# Minibinder variants against a halobacterial thioredoxin family protein

The target was a thioredoxin family protein from Halobacteria.

Target sequence: MTANGGNGGGSLENERDKCGRSVPASVSDNPEKPLRVENADKLHEVIAAHGLVLVDCYTNGCTLCQAIEPVVGNVARATDATVVMVNPGNDLSLVERYNIRSVPTLLLFEDGNLVGRMADGFRGTDAVVAFVEETAS

Starting binder: PPLPPGYDAFRYLIDMYFARKRGDEKAVRENKAQVLRYAEKAYKAGEFSKKDVENYKRNIELILQ

Co-folded model of the target and the binder:
Amino acid sequence: MTANGGNGGGSLENERDKCGRSVPASVSDNPEKPLRVENADKLHEVIAAHGLVLVDCYTNGCTLCQAIEPVVGNVARATDATVVMVNPGNDLSLVERYNIRSVPTLLLFEDGNLVGRMADGFRGTDAVVAFVEETAS
Amino acid sequence: PPLPPGYDAFRYLIDMYFARKRGDEKAVRENKAQVLRYAEKAYKAGEFSKKDVENYKRNIELILQ
């Protein structure tokens, strides 16, 4: 009996990441690089599945958002936070629900609850790590 | 440093959304004009693709419905 792709005949990789993108076989369920999600429903699935989630709200063609992308990647590696990227221009319900007034905006969720926000333009890795660590209980 | 025009396009879109929600029709018209202006600037600057501009126009239509 050969295992199917999900039941593993010795494969190290049993799942795709939360956004459906394939990753290398060594990636864990708490990935070291940011996840990209398409809408509020997918975002809330990630927020429900993980204890600490940093959400990077961006828009296409935003140079400052592009500049902060490596920063949030470093945060994913330097903290226990799962890092997720979402474009609120694709789902304006995110704008309403989280009162998003600008991009980039970072939102921190702990156990499904919004516990912090940072919308100060570009901030470096140390500042965002401190934000995550100081805001999480 | 100065923020790129794509940032301003998004900010004006958000301001348009909330202006519409509160019934401020003057602010809706003013912000709509700025969304279009800054989406065009972002396109000329290489920040937005043609698809990005069309998405912003579609967002404007959704807000006005």

All structures, and every verdict on how a mutation affected binding, were computed rather than measured.

## The binder's helices

Phe18Arg, in helix 1 of the starting binder, left predicted binding about the same. Phe18 had rested against target Val95, Glu96 and Arg101. Arginine instead hydrogen bonded to target Asn99 and the Val95 backbone, but brought its positive charge near Arg101. These gains and costs may have cancelled.

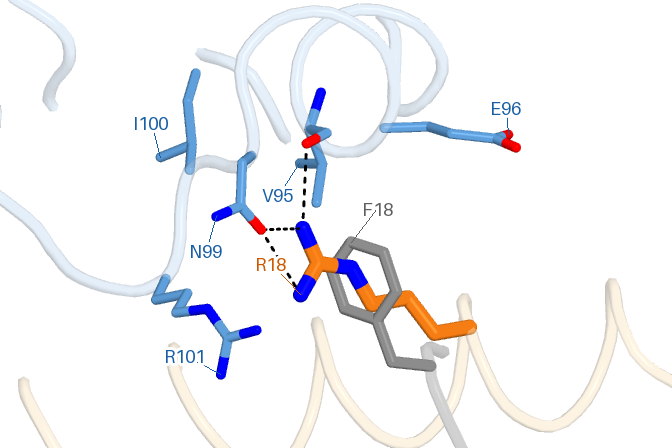
Phe18Arg, with the old side chain in gray, the new one in orange, and target Val95, Glu96, Asn99 and Arg101 in blue. Here and below, any dashes link polar atoms that lie close in one sampled model; the description keeps to bonds found in a majority of the models.

Phe10Tyr with Glu47Asp was computed to be neutral. On helix 1, tyrosine kept the ring's contacts with target Thr59, Pro88, Ser102 and Val103 and added a hydrogen bond to the Ile100 backbone. The shorter loop residue Asp47 still met target Gly61 but lost the hydrogen bond to Thr63, and binder Tyr7 left target Ser102.

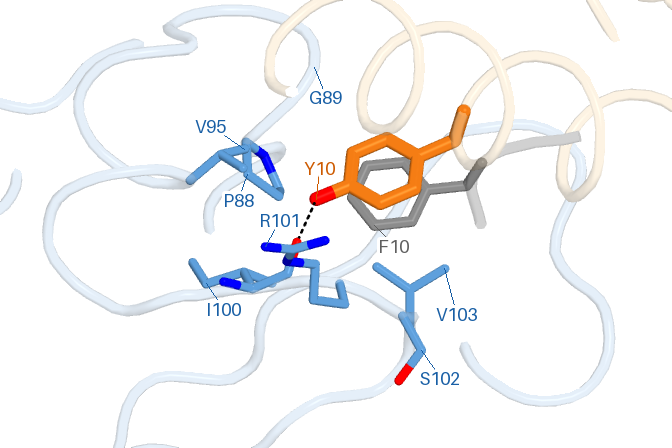
Phe10Tyr among target Pro88, Ile100, Ser102 and Val103.

Asp52Thr, in helix 3, was expected to make little difference. Both side chains only grazed target Asn60. Elsewhere, binder Asn59 gained contact with target Leu92, while binder Tyr7 came away from target Ser102 and Val103.

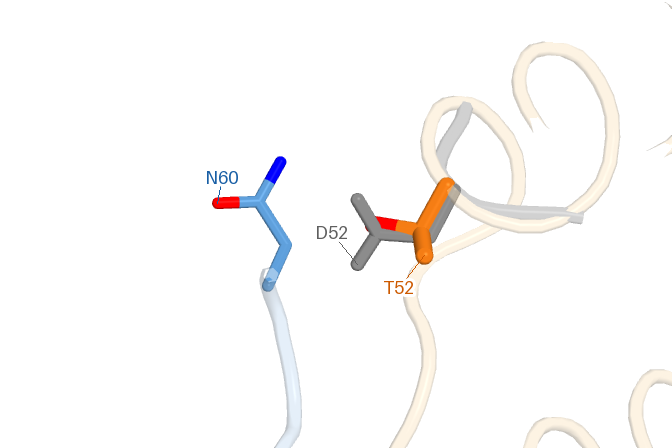
Asp52Thr beside target Asn60.

Pairing Tyr17Lys with Tyr56His preserved predicted binding. On helix 1, lysine lay against target Leu92 and Glu96 as tyrosine had, replacing a hydrogen bond to Glu96 with a salt bridge. On helix 3, His56 lost the tyrosine's hydrogen bond to target Thr59 and found no lasting partner. A gain at one position could have hidden a loss at the other.

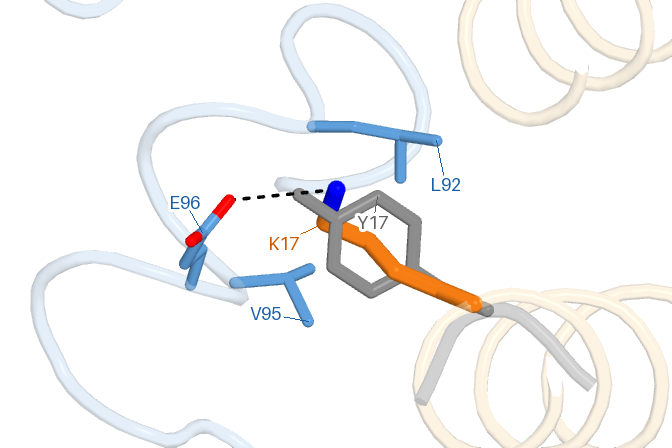
Tyr17Lys with target Leu92, Val95 and Glu96.

Lys21Arg was predicted neither to strengthen nor to weaken binding. Either positive side chain formed a salt bridge from helix 1 to target Glu96, so the chemistry was essentially conserved.

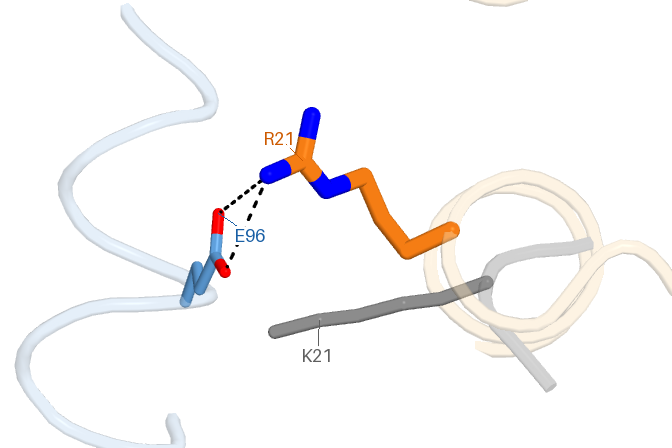
Lys21Arg next to target Glu96.

Arg11Trp was expected to hurt binding. Arg11, on helix 1, had only brushed target Arg101, and the mutant could not be placed reliably on the target. The bulky ring may have been hard to accommodate, but so faint an original contact did not explain the loss.

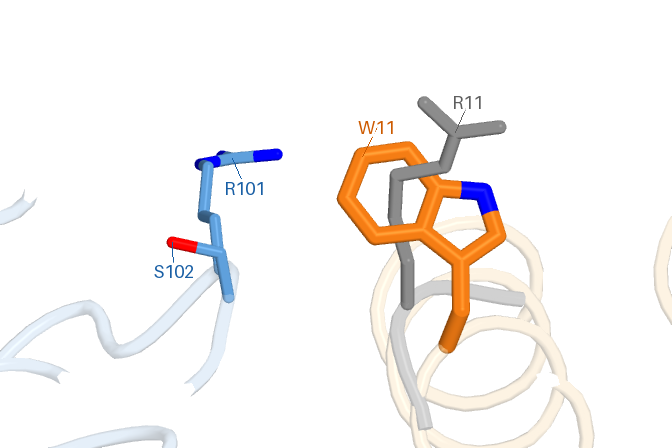
Arg11Trp near target Arg101 and Ser102.

With Phe18Trp, predicted binding held steady. Tryptophan kept the contact with target Arg101 but gave up those with Val95 and Glu96, suggesting that the exact packing at binder position 18 mattered little.

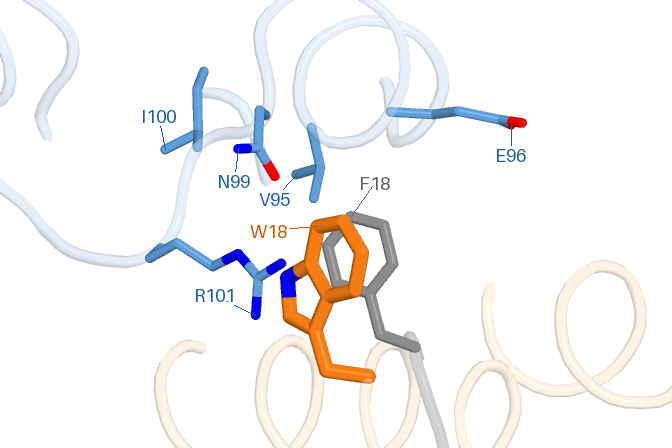
Phe18Trp alongside target Val95, Glu96 and Arg101.

Ile14Trp was predicted to weaken binding greatly. Isoleucine had fitted against target Val95 and Arg101 from the middle of helix 1. No dependable bound structure emerged for tryptophan, which was probably too large for the space between the helix and the target.

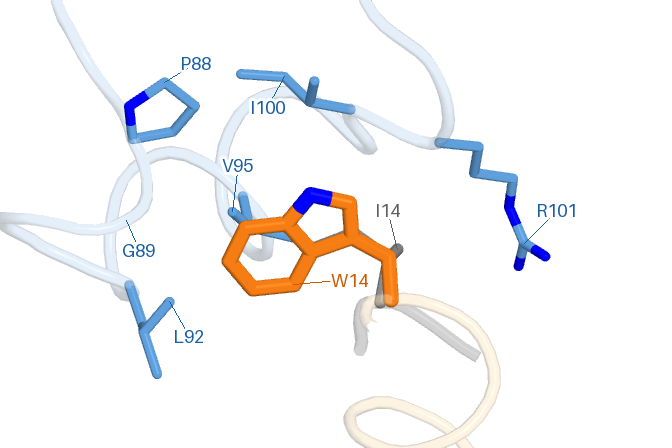
Ile14Trp with target Leu92, Val95, Ile100 and Arg101.

Phe10Lys was computed to be strongly unfavorable. The phenyl ring had nestled among target Thr59, Pro88, Ser102 and Val103, whereas the mutant's placement was uncertain. Since tyrosine had been tolerated, the site probably suited an aromatic ring much better than a flexible, charged chain that is costly to bury.

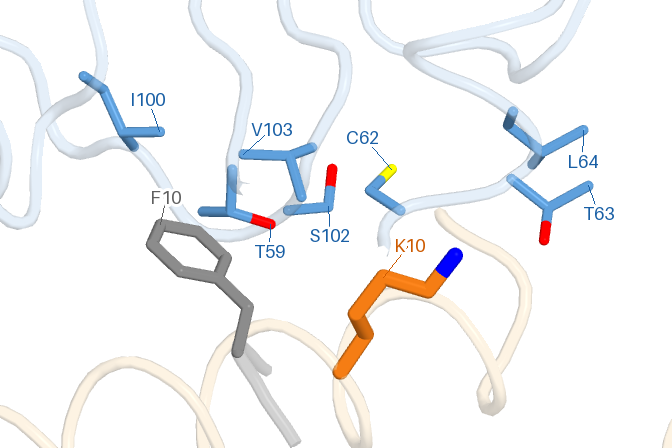
Phe10Lys with target Thr59, Cys62, Ser102 and Val103.

Phe18Trp combined with Lys21Gly had no appreciable effect on predicted binding. Here tryptophan lay against target Val95, Asn99 and Arg101 and hydrogen bonded to the Ile100 backbone. Glycine removed the salt bridge to target Glu96, which was therefore either dispensable or compensated for. The starting binder remained the current lead.

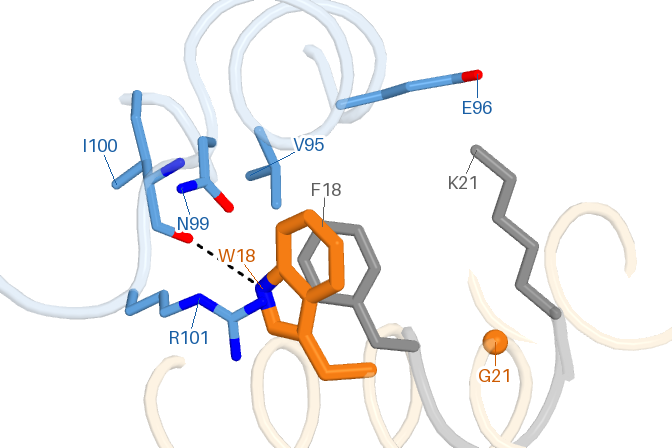
Phe18Trp and Lys21Gly with target Val95, Glu96, Asn99, Ile100 and Arg101.

## The binder's N-terminal loop and neighboring helices

Predicted binding was much stronger with Pro4Gly, and this design became the current lead. In the N-terminal loop, proline had skimmed target Thr63 and Leu64, and glycine made similarly faint contact with Gly61. Farther away, binder Asn55 gained a hydrogen bond to target Asn90 and binder Asn59 met target Leu92, while binder Tyr7 and Phe48 lost contact with target Ser102 and Gly61, respectively. Glycine's backbone freedom may have let the binder settle differently.

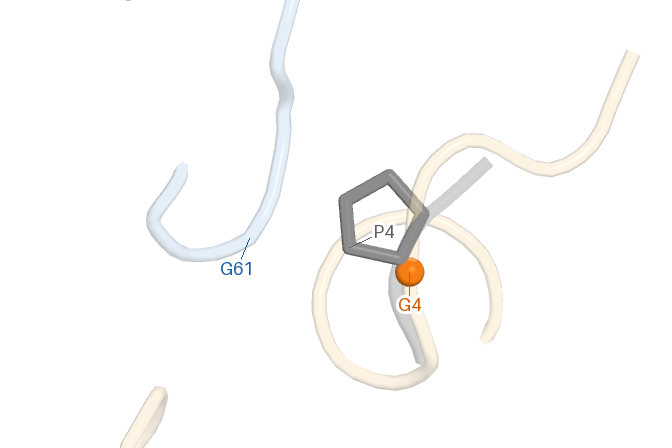
Pro4Gly near target Gly61, with the old binder laid onto the new pose.

Leu13Pro, added to the new lead, was expected to hurt badly. Leucine had made a hydrophobic contact with target Leu92, and the proline variant had no trustworthy bound arrangement. Proline lacks the backbone NH needed for helical hydrogen bonding, so it probably distorted helix 1 as well as removing that contact.

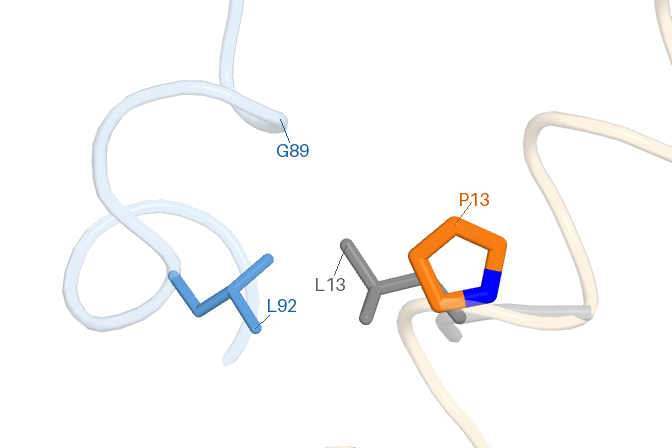
Leu13Pro beside target Gly89 and Leu92.

Leu3Gln was predicted to strengthen binding greatly and joined Gly4 in the current lead. Leucine had scarcely reached target Gly61 and Thr63. Glutamine lay against target Cys62 and hydrogen bonded to both the side chain and backbone of Thr63, while the backbone of binder Pro1 also bonded to that threonine. The longer side chain appeared to fasten the N-terminus to the target.

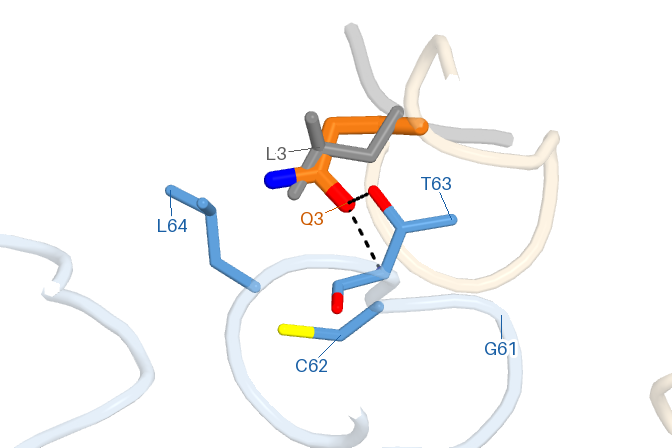
Leu3Gln with target Gly61, Cys62, Thr63 and Leu64.

Asp52Pro was computed to be roughly neutral and was not kept. Aspartate had only marginal contact with target Asn60 and Asn90, and proline had none that persisted. Hydrogen bonds appeared elsewhere, including one between the backbones of binder Tyr7 and target Asn60, but brought no net predicted benefit.

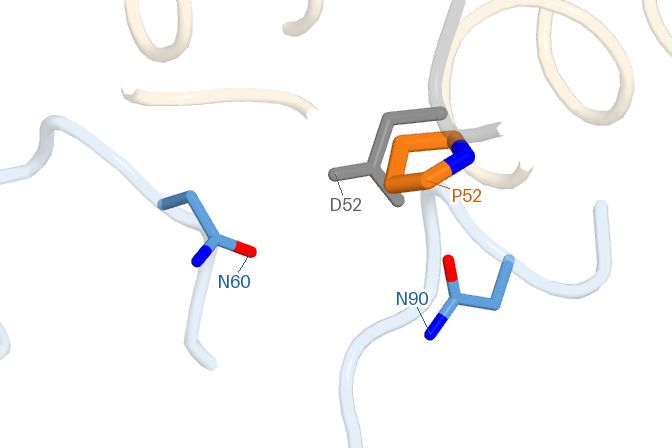
Asp52Pro near target Asn60 and Asn90.

Gly4Ser made predicted binding much weaker. In the current lead, Gly4 shared a backbone-to-backbone hydrogen bond with target Gly61. Serine also bonded to that target backbone, but binder Pro1 and Gln3 lost their hydrogen bonds to target Thr63. With both proline and serine faring poorly, the loop probably needed a shape or close approach that glycine allowed.

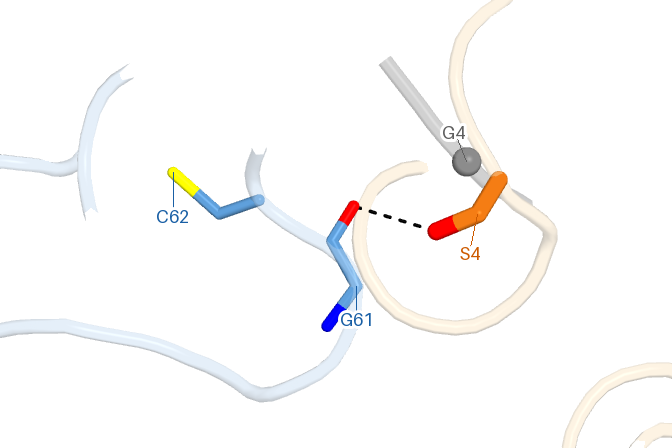
Gly4Ser beside target Gly61 and Cys62.

## Contacts around target Thr63, Asn90 and Arg101

Gln3Leu together with Phe18Arg was computed to be highly unfavorable. Leu3 gave up the packing against target Cys62 and the hydrogen bonds to Thr63. Arg18 lost the ring's packing and sat near the like charge of target Arg101. The return to leucine was the likelier cause, since it undid a large predicted gain, whereas Phe18Arg alone had been neutral in the starting binder.

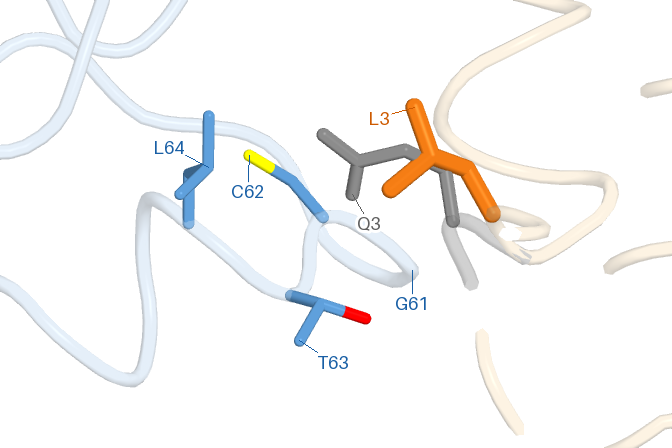
Gln3Leu with target Gly61, Cys62, Thr63 and Leu64.

Ile14Val with Asn55Thr was expected to help, and both mutations entered the current lead. The smaller valine retained isoleucine's contacts with target Val95 and Arg101. On helix 3, threonine settled against target Asn90, which asparagine had only grazed in the preceding lead. Binder Phe10 also exchanged contact with target Ser102 for Val95. Neither mutation was tried alone, so the credit could not be divided.

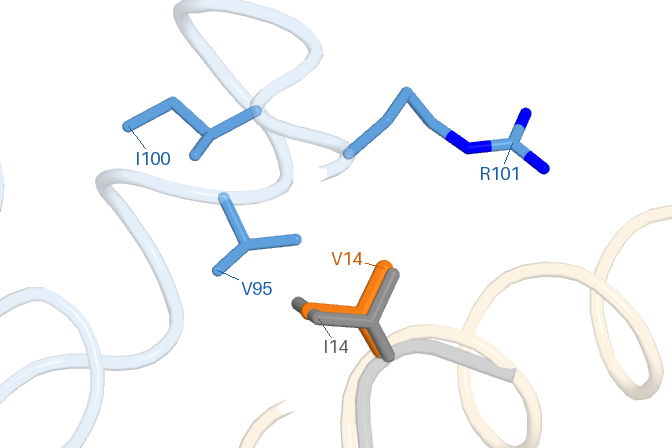
Ile14Val with target Val95, Ile100 and Arg101.

Pro2Ile plus Phe18Asn left predicted binding level with the current lead and was not adopted. Binder position 2 kept its hydrogen bond to target Thr63, which ran through the binder's backbone. Asn18 lost the ring's packing against target Val95, Asn99 and Arg101, barely reaching the last, which again suggested that this position contributed little.

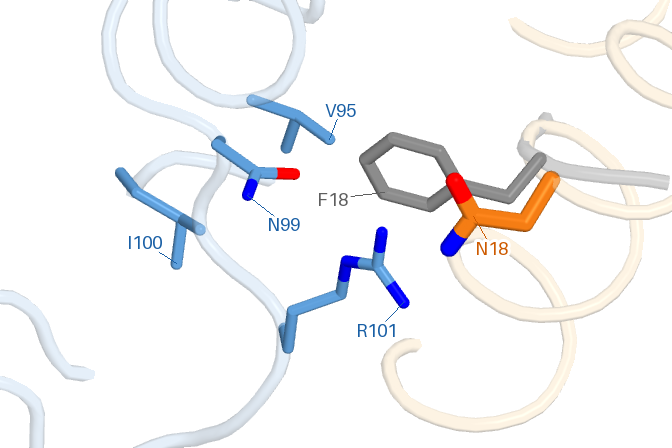
Phe18Asn with target Val95, Asn99 and Arg101.

Gln3Met was predicted to preserve binding, and the lead kept glutamine. Methionine lost the hydrogen bonds to target Thr63 but lay along Cys62, Thr63 and Leu64, while the backbones of binder Tyr7 and Glu47 gained hydrogen bonds to target Asn60. Glutamine and methionine both extend farther than leucine, so reach may have mattered more than polarity.

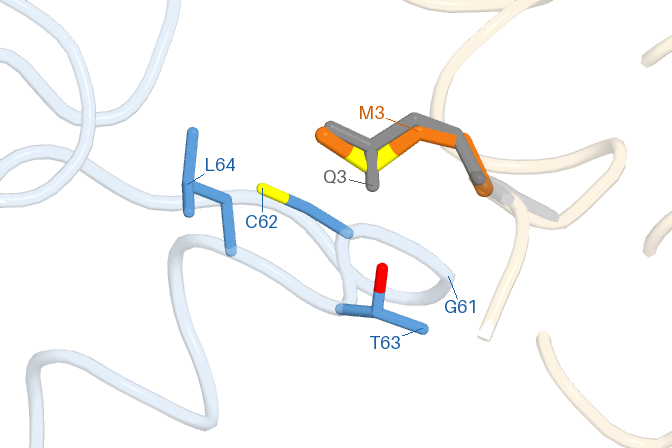
Gln3Met with target Gly61, Cys62, Thr63 and Leu64.

## The whole interface

The best design carried Leu3Gln, Pro4Gly, Ile14Val and Asn55Thr. Its predicted binding was much stronger than that of the starting binder, and its interface was modelled with confidence.

Best design: PPQGPGYDAFRYLVDMYFARKRGDEKAVRENKAQVLRYAEKAYKAGEFSKKDVETYKRNIELILQ

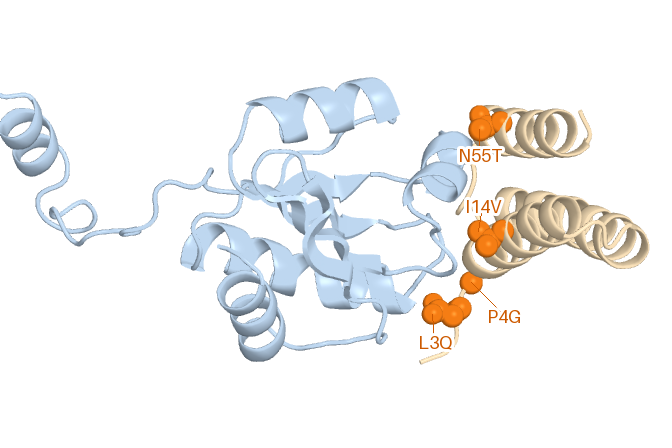
The final complex, with the target in pale blue, the binder in pale orange and side chains that differ from the start as orange spheres.

The predictions favored an N-terminal loop lying closely along target Gly61, Cys62 and Thr63. That called for glycine at binder position 4 and a long, flexible side chain, glutamine or methionine, at position 3.

On helix 1, they favored an aromatic ring at position 10 against target Thr59, Pro88 and Val103, leucine at 13 against target Leu92, and a compact branched residue at 14 against target Val95 and Arg101. Valine there did best in combination with threonine at 55, which met target Asn90. In the final model, binder Tyr7 also covered target Cys62 and Val103, while binder Tyr17, Asn59 and Ile63 gathered around target Leu92. Binder positions 18, 21 and 52 tolerated varied side chains.

The binder residues to avoid, according to the predictions, were leucine at 3, proline or serine at 4, lysine at 10, tryptophan at 11 or 14, and proline at 13.